Scientist: An arginine on a helix of our target, orotate phosphoribosyltransferase, meets several polar side chains of a 74-residue minibinder.

The target is: MEHHPQQADRQGRRHPSARLRGVETRASELQELGRELVRTSYLKGDFVLRSGRHSNRYFDKFLFETDPGLLRRLGRHMADLVPKETQRLAAPELGAVLLGGSVSMESGLPLVLVRKEPKGYGTAKQIEGRFEPGERVTVIEDVVTTGGDSLRSAQVLRDAGMQVIHLVVVLDRGEGGEENIRGAGIPYSPLFRVADLELD

The starting binder is: DDEDALIEEFLEKFAENARGADEEILEIALKNLYSNFLSEFGIENNEELYERFRRIFRELVEEEREKARKEKEQ

Predicted complex (target, then binder):
Amino acid sequence: MEHHPQQADRQGRRHPSARLRGVETRASELQELGRELVRTSYLKGDFVLRSGRHSNRYFDKFLFETDPGLLRRLGRHMADLVPKETQRLAAPELGAVLLGGSVSMESGLPLVLVRKEPKGYGTAKQIEGRFEPGERVTVIEDVVTTGGDSLRSAQVLRDAGMQVIHLVVVLDRGEGGEENIRGAGIPYSPLFRVADLELD
Amino acid sequence: DDEDALIEEFLEKFAENARGADEEILEIALKNLYSNFLSEFGIENNEELYERFRRIFRELVEEEREKARKEKEQ
């Protein structure tokens, strides 16, 4: 192999800890990102959920999505989970749109947005952006609870002729969403599971 | 028949994961799986096929739900 003078001397000292440090650094970076996610976005108190139930814990996803440093770091790590076969990304509105944009920039993959409702007279224009039938698409999500909204978005993409091959999410809430998404035939990659986060 | 066997083989690998879903989620999961089935095998949609697909899926999920109940009963 031709020596490249840009980054190492000719005899390039190969330190075994450099390889191990590379692996540990990535895992450590992800752990630190998870702690920052909790620090910025995990709220303790007494909250009334949309269901009417009370909870003493709440993740405000917009707090991490509107932080430019976190958004960029999340997008980078999520892009690493996107399968190579992916031709396009899809982000459901509203919550995943910013993440979809970040992952799109990091991966170089084009993006479509999935609306909750068809616009206008329901002409099947529930998807914003260009795509071609038959394209392999990966869905980008911010938070998954039961997975119902994710599955509805996936079906919109399938009805438009795309193949949904994977779903990547920032946070799996541990409320059955992973099983439900996998049970619908969609491979699933959470960046974080709530059980693995350091919650105090 | 051969088509039913194909449907059952396709669905078996998903039923365990789907067994905990509520009915609303189970229906949308079914739609997703059916779309995948049609695409993977190049089959045109028709109402009779969908109903057979749905029936087989629901039977497999119920079998998995029964297994889960027995496991909890010790």
């Amino acid at each position: 192999m031709e020596h490249h003078p840009q980054q190492a001397d000719r005899q390039g000292r190969r330190h075994p800890s450099a390889r191990l440090r590379g692996v540990e650094t990535r895992a450590s970076e992800l752990q630190e990102l998870g702690r920052e996610l909790v620090r910025t976005s995990y709220l303790k108190g007494d909250f009334v959920l949309r269901s009417g139930r009370h909870s003493n814990r709440y993740f405000d996803k917009f707090l991490f999505e509107t932080d430019p440093g976190l958004l960029r770091r999340l997008g980078r790590h999520m892009a690493d989970l996107v399968p190579k076969e992916t031709q396009r990304l899809a982000a459901p509105e509203l919550g995943a749109v910013l993440l979809g944009g970040s992952v799109s920039m990091e991966s170089g993959l084009p993006l479509v947005l999935v609306r909750k409702e068809p616009k206008g007279y329901g002409t099947a224009k529930q998807i914003e952006g260009r795509f071609e039938p038959g394209e392999r698409v990966t869905v980008i999500e911010d938070v998954v609870t039961t997975g119902g909204d994710s599955l509805r978005s996936a079906q919109v993409l399938r009805d438009a002729g795309m193949q949904v091959i994977h779903l990547v999410v920032v946070l799996d809430r541990g409320e059955g969403g992973e099983e439900n998404i996998r049970g619908a035939g969609i491979p699933y990659s959470p960046l974080f599971r709530v059980a693995d986060l350091e919650l105090d | 028949d051969d088509e039913d066997a194909l449907i059952e083989e396709f669905l078996e690998k998903f039923a365990e994961n789907a067994r905990g879903a509520d009915e609303e989620i189970l229906e949308i999961a079914l739609k997703n799986l059916y779309s995948n089935f049609l695409s993977e095998f190049g089959i045109e949609n028709n109402e009779e096929l969908y109903e057979r697909f749905r029936r087989i899926f629901r039977e497999l999920v119920e079998e998995e739900r029964e297994k889960a109940r027995k496991e909890k009963e010790q």

Colleague: That is target R158, touched by binder N32, S35 and N36. The binder's second helix supplies most contacts, while its first lies near target G183. All structures and binding outcomes here are computed, not measured. Each mutant is compared with the template, the best design so far.

Scientist: Binder E16, in the first helix, has no steady target contact. Is E16→D a gain or a loss?

Colleague: A predicted gain, so it enters the template. D16 makes no steady contact either, while binder K31 leaves target Q155 and binder N32 loses hydrogen bonds involving backbone at L151 and Q155. The contacts don't explain the improvement.

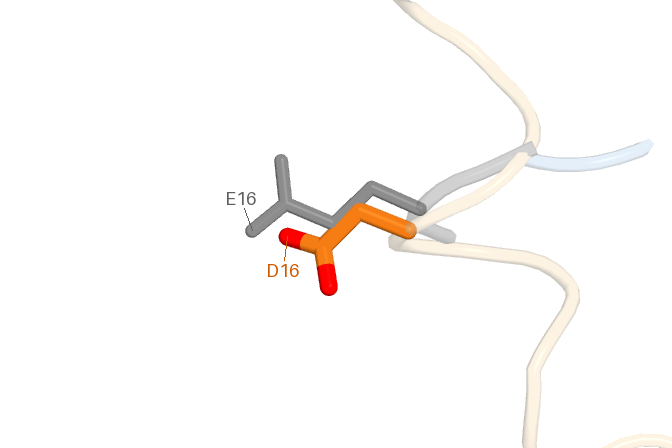
E16→D, with no target residue near enough to draw; close-ups show old side chains gray, new ones orange and target residues blue. Throughout, dashed lines are the polar contacts of just the one model drawn; the text follows the consensus of the predictions, so the two can differ.

Scientist: Binder I25, in the second helix, rests against target G148 and N180. Is I25→T going to bind worse?

Colleague: Yes, far worse in the prediction, with no reliable placement on the target. Threonine keeps the branching but is shorter and polar, so it probably covers this patch poorly.

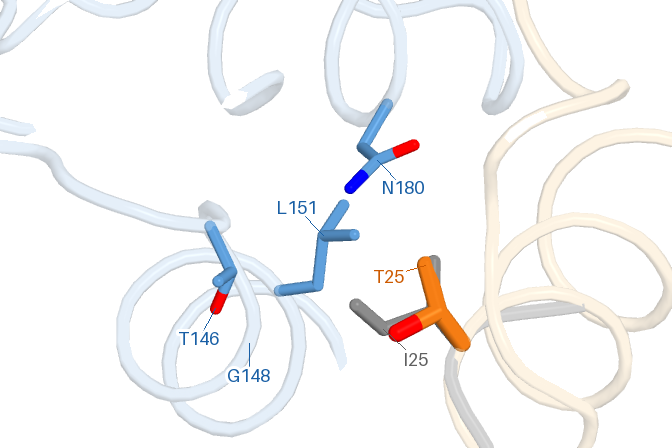
I25→T laid onto the template's pose, near target T146, G148, L151 and N180.

Scientist: Binder N32 hydrogen-bonds to target R158 and the A184 backbone. Would N32→H bind less well than the template?

Colleague: Yes, it is expected to bind far less well, and no convincing complex emerges. The bulkier ring may not fit where the small amide does.

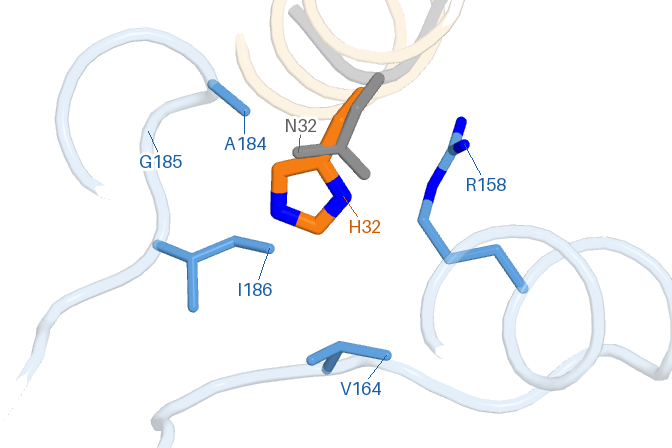
N32→H beside target R158, A184, G185 and I186.

Scientist: Classify the combined effect of I28→L, L33→N and S39→D. Binder I28 touches target L151 and R152, L33 touches A184, and S39 has no steady partner.

Colleague: Predicted binding increases, and all three join the template. L28 adds target Q155 to the old contacts. N33 still touches A184 and hydrogen-bonds to the G183 and G185 backbone, while D39 forms a salt bridge with R158. Binder N32 also reaches target I186, and binder N36 bonds to the G185 backbone. Glycines leave backbone accessible, which plausibly suits an amide, but no single mutation can take the credit.

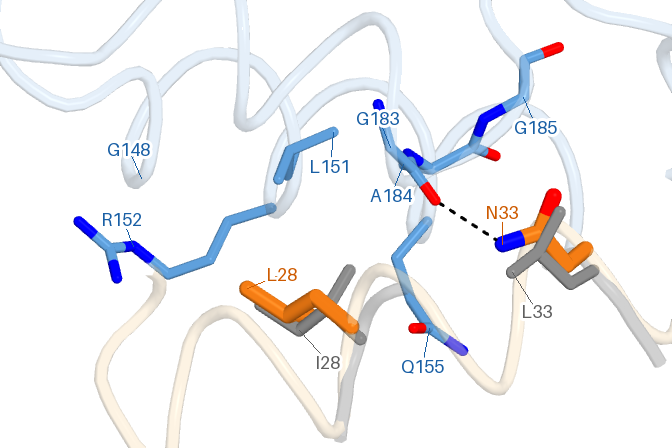
I28→L and L33→N with target L151, R152, Q155, G183, A184 and G185.

Scientist: Binder N17, in the first helix, lies against target R182. Is N17→L a gain or a loss?

Colleague: A predicted loss. Leucine keeps R182 and adds G183, so extra contact is no guarantee. A polar side chain may better suit this charged neighbor.

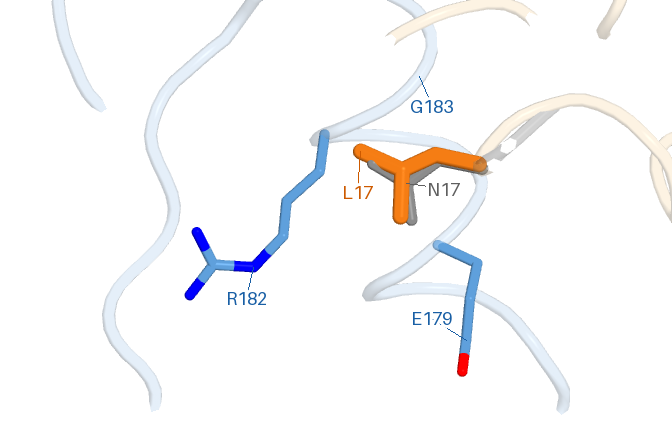
N17→L near target E179, R182 and G183.

Scientist: Binder I25 now touches target T146, G148 and N180. Is I25→S going to bind worse?

Colleague: Yes, far worse by prediction, and its position on the target is uncertain. Like threonine, serine trades hydrocarbon for a hydroxyl, suggesting that this spot needs nonpolar bulk.

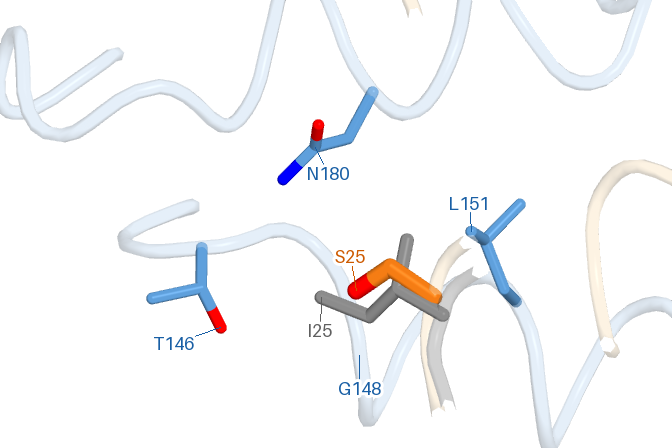
I25→S laid onto the template's pose, near target T146, G148, L151 and N180.

Scientist: Binder L28 nestles against target L151, R152 and Q155. Would L28→K bind less well than the template?

Colleague: Yes, modelled binding is far weaker, with no dependable docking. Lysine probably brings an unwelcome positive charge near R152 and fits against L151 less snugly.

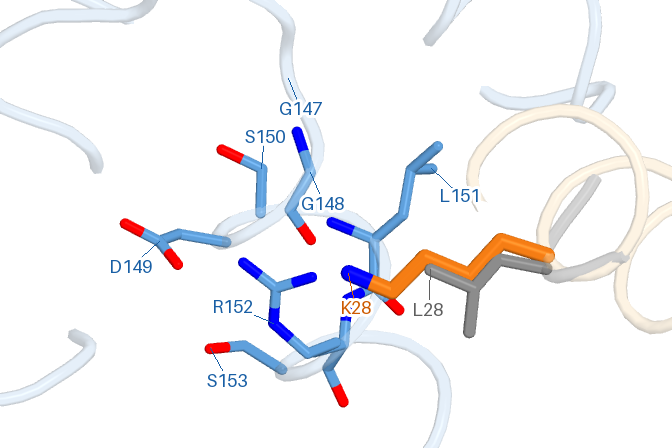
L28→K laid onto the template's pose, beside target G147 through S153.

Scientist: Classify N17→G, N32→I and N36→T together. Binder N17 touches target R182, N32 bonds to the A184 backbone and touches I186, and N36 bonds to R158 and the G185 backbone.

Colleague: Predicted binding decreases. G17 only grazes target E179, N180 and G183. I32 lies against L151, Q155, R158 and A184, and T36 keeps just the R158 bond. Losing both bonds to target backbone may matter, though the mutations can't be separated here.

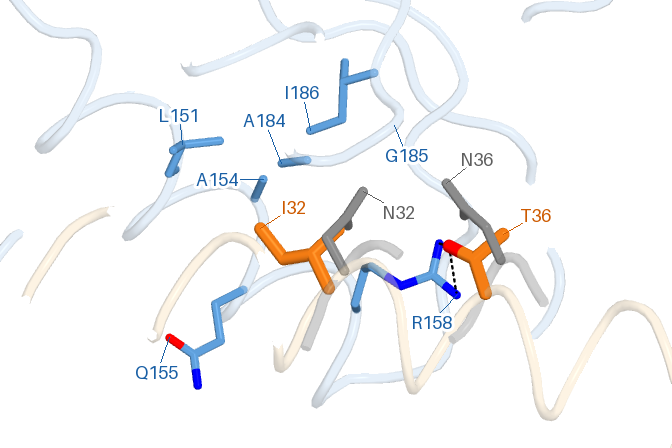
N32→I and N36→T among target L151, Q155, R158, A184, G185 and I186.

Scientist: Now pair N32→I and N36→T with L6→R. The asparagines start with those same contacts, and binder L6, in the first helix, has no steady ones. Gain or loss?

Colleague: A predicted loss. R6 finds no steady partner, I32 touches target L151, R158, A184 and I186, and T36 bonds only to R158. The same backbone bonds vanish, casting suspicion on the shared pair.

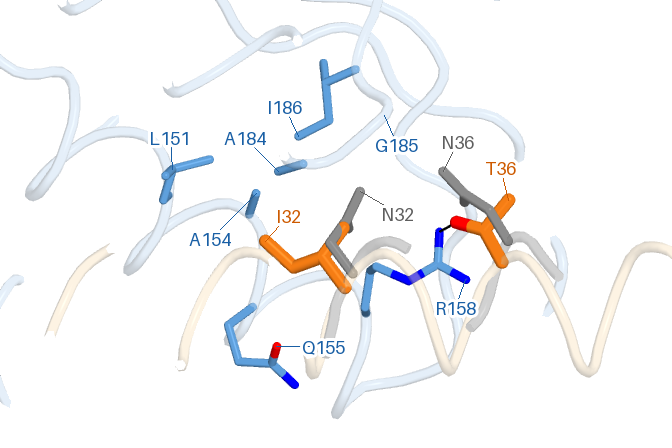
N32→I and N36→T in the L6→R mutant, near target L151, R158, A184, G185 and I186.

Scientist: Binder A29 sits against target A184. Is A29→I going to bind worse?

Colleague: Yes, the prediction is worse. I29 touches N180 instead. Binder N17 and L28 pick up target G183 and G148, but binder N32 trades A184 and I186 for the L151 backbone, and N36 loses its G185 bond. The larger side chain seems to nudge the helix out of position.

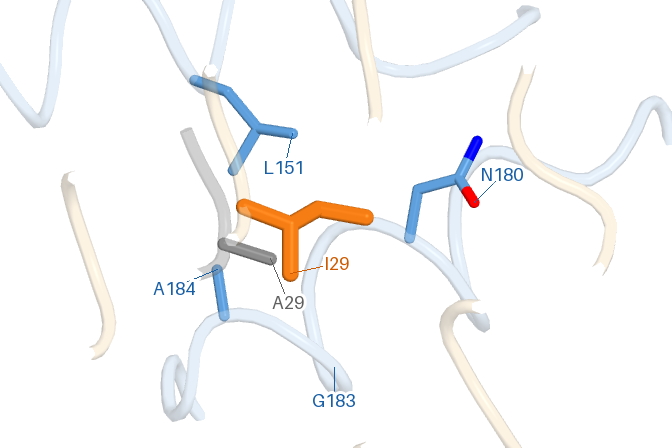
A29→I near target L151, N180, G183 and A184.

Scientist: Would L28→M bind less well than the template, where leucine touches target L151, R152 and Q155?

Colleague: Yes, far less well, as modelled. Methionine keeps L151 and R152 but loses Q155. That seems little for so large a drop; perhaps a compact, branched shape matters as well as nonpolar character.

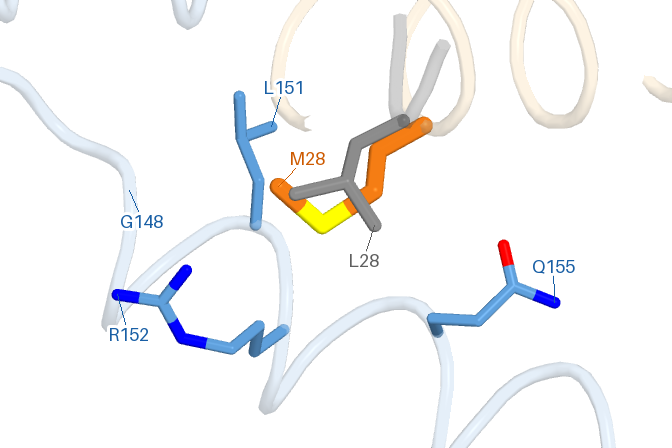
L28→M beside target G148, L151, R152 and Q155.

Scientist: Classify L28→Y, S35→N and F57→V together. Binder L28 has those same partners, S35 touches and hydrogen-bonds to target R158, and F57, in the third helix, just brushes G183.

Colleague: Predicted binding decreases greatly, leaving no trustworthy arrangement. Tyrosine may crowd the leucine's spot, asparagine may disturb the R158 bonds, and valine may loosen the binder's fold. Any could contribute.

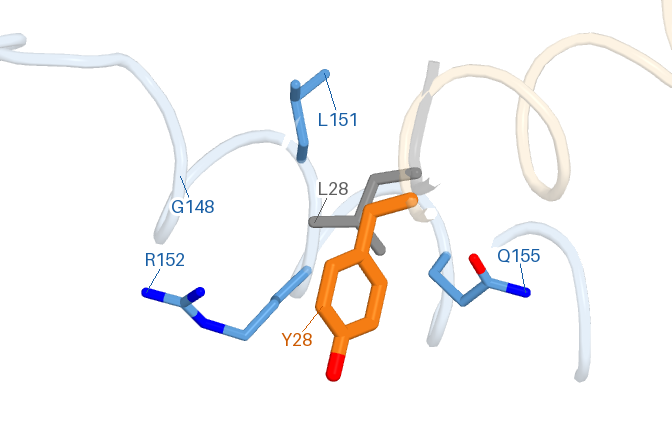
L28→Y laid onto the template's pose, beside target G148, L151, R152 and Q155.

Scientist: Is N17→Q, at the binder's contact with target R182, a gain or a loss?

Colleague: Seemingly a wash in the prediction, so the template keeps N17. Glutamine still touches R182, and retaining an amide may be why it fares better than leucine. Binder D39 loses its salt bridge to target R158, suggesting that bridge is dispensable.

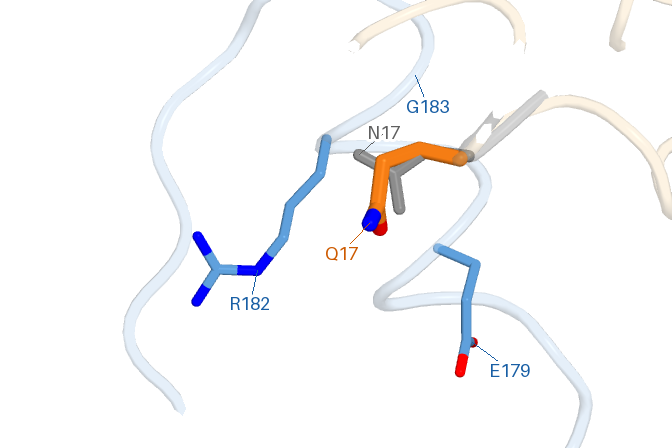
N17→Q near target E179, R182 and G183.

Scientist: Binder F14 covers target G183 and G185, E24 forms a salt bridge with R152, and L28 touches L151, R152 and Q155. Is a mutant with F14→W, E24→Y and L28→D going to bind worse?

Colleague: Yes, far worse by prediction, with no credible binding position. It enlarges the ring over the glycines, removes the salt bridge's acid and puts charge beside L151. Each is a plausible cost, but none is isolated.

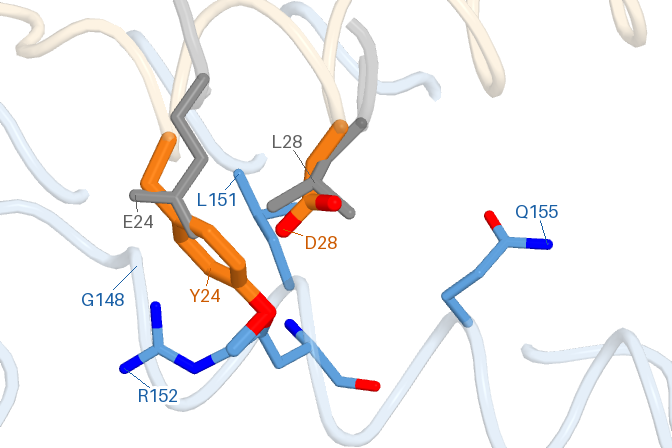
L28→D and E24→Y beside target G148, L151, R152 and Q155.

Scientist: Binder K31 leans on target Q155. Would K31→F bind less well than the template?

Colleague: Yes, it is expected to bind less well. F31 keeps Q155 and adds R158. Binder N32 shifts from target A184 and I186 to R158, and D39 loses its salt bridge. The ring may disturb the polar network around that arginine.

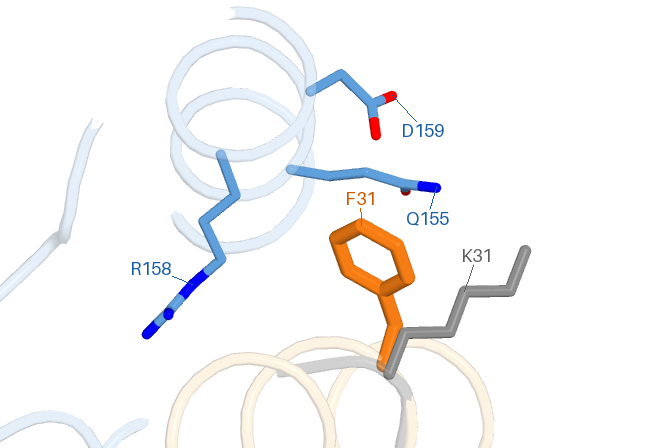
K31→F near target Q155, R158 and D159.

Scientist: Classify N36→T alone, where the binder's asparagine bonds to target R158 and the G185 backbone.

Colleague: Predicted binding decreases sharply. T36 keeps R158 but loses G185. Binder I25 leaves target T146 and G148, L28 gains G148, and N32 swaps its A184 bond for bonds with L151 and Q155. Threonine is probably too short to bridge both partners. Both earlier mutants containing it fall less far, so their shared N32→I may partly compensate.

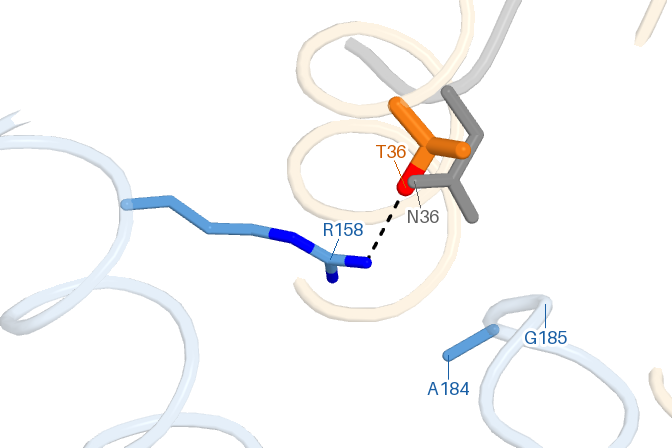
N36→T near target R158, A184 and G185.

Scientist: Which design comes out best?

Colleague: The one carrying E16→D, I28→L, L33→N and S39→D. It has a confidently modelled interface and is predicted to bind far better than the start.

Its sequence is: DDEDALIEEFLEKFADNARGADEEILELALKNNYSNFLDEFGIENNEELYERFRRIFRELVEEEREKARKEKEQ

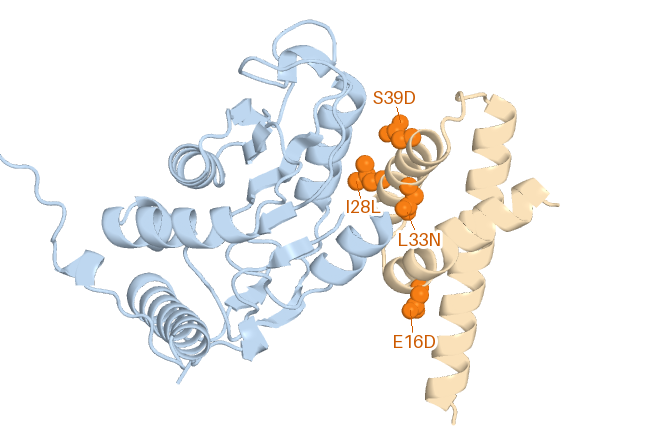
The final complex, with the target pale blue, the binder pale orange and side chains differing from the start as orange spheres.

Scientist: What does this target want from a binder?

Colleague: The predictions favor a helix with a close-fitting nonpolar patch: isoleucine at binder position 25 against target T146, G148 and N180, leucine at 28 against L151, R152 and Q155, and a small alanine at 29 against A184.

Beside that, they favor asparagines at binder 32, 33 and 36, bonding to the target backbone from G183 to G185, with N36 also holding target R158. Binder F14 over the glycines, E24 pairing with target R152, and S35 and D39 at R158 complete the picture, though these and N33 are never varied alone. Either amide suits position 17.

They disfavor small polar residues at binder 25, lysine or methionine at 28, extra bulk at 29, leucine at 17, phenylalanine at 31, histidine at 32 and threonine at 36. Above all, avoid trading hydrogen bonds to the target's backbone for extra nonpolar contact.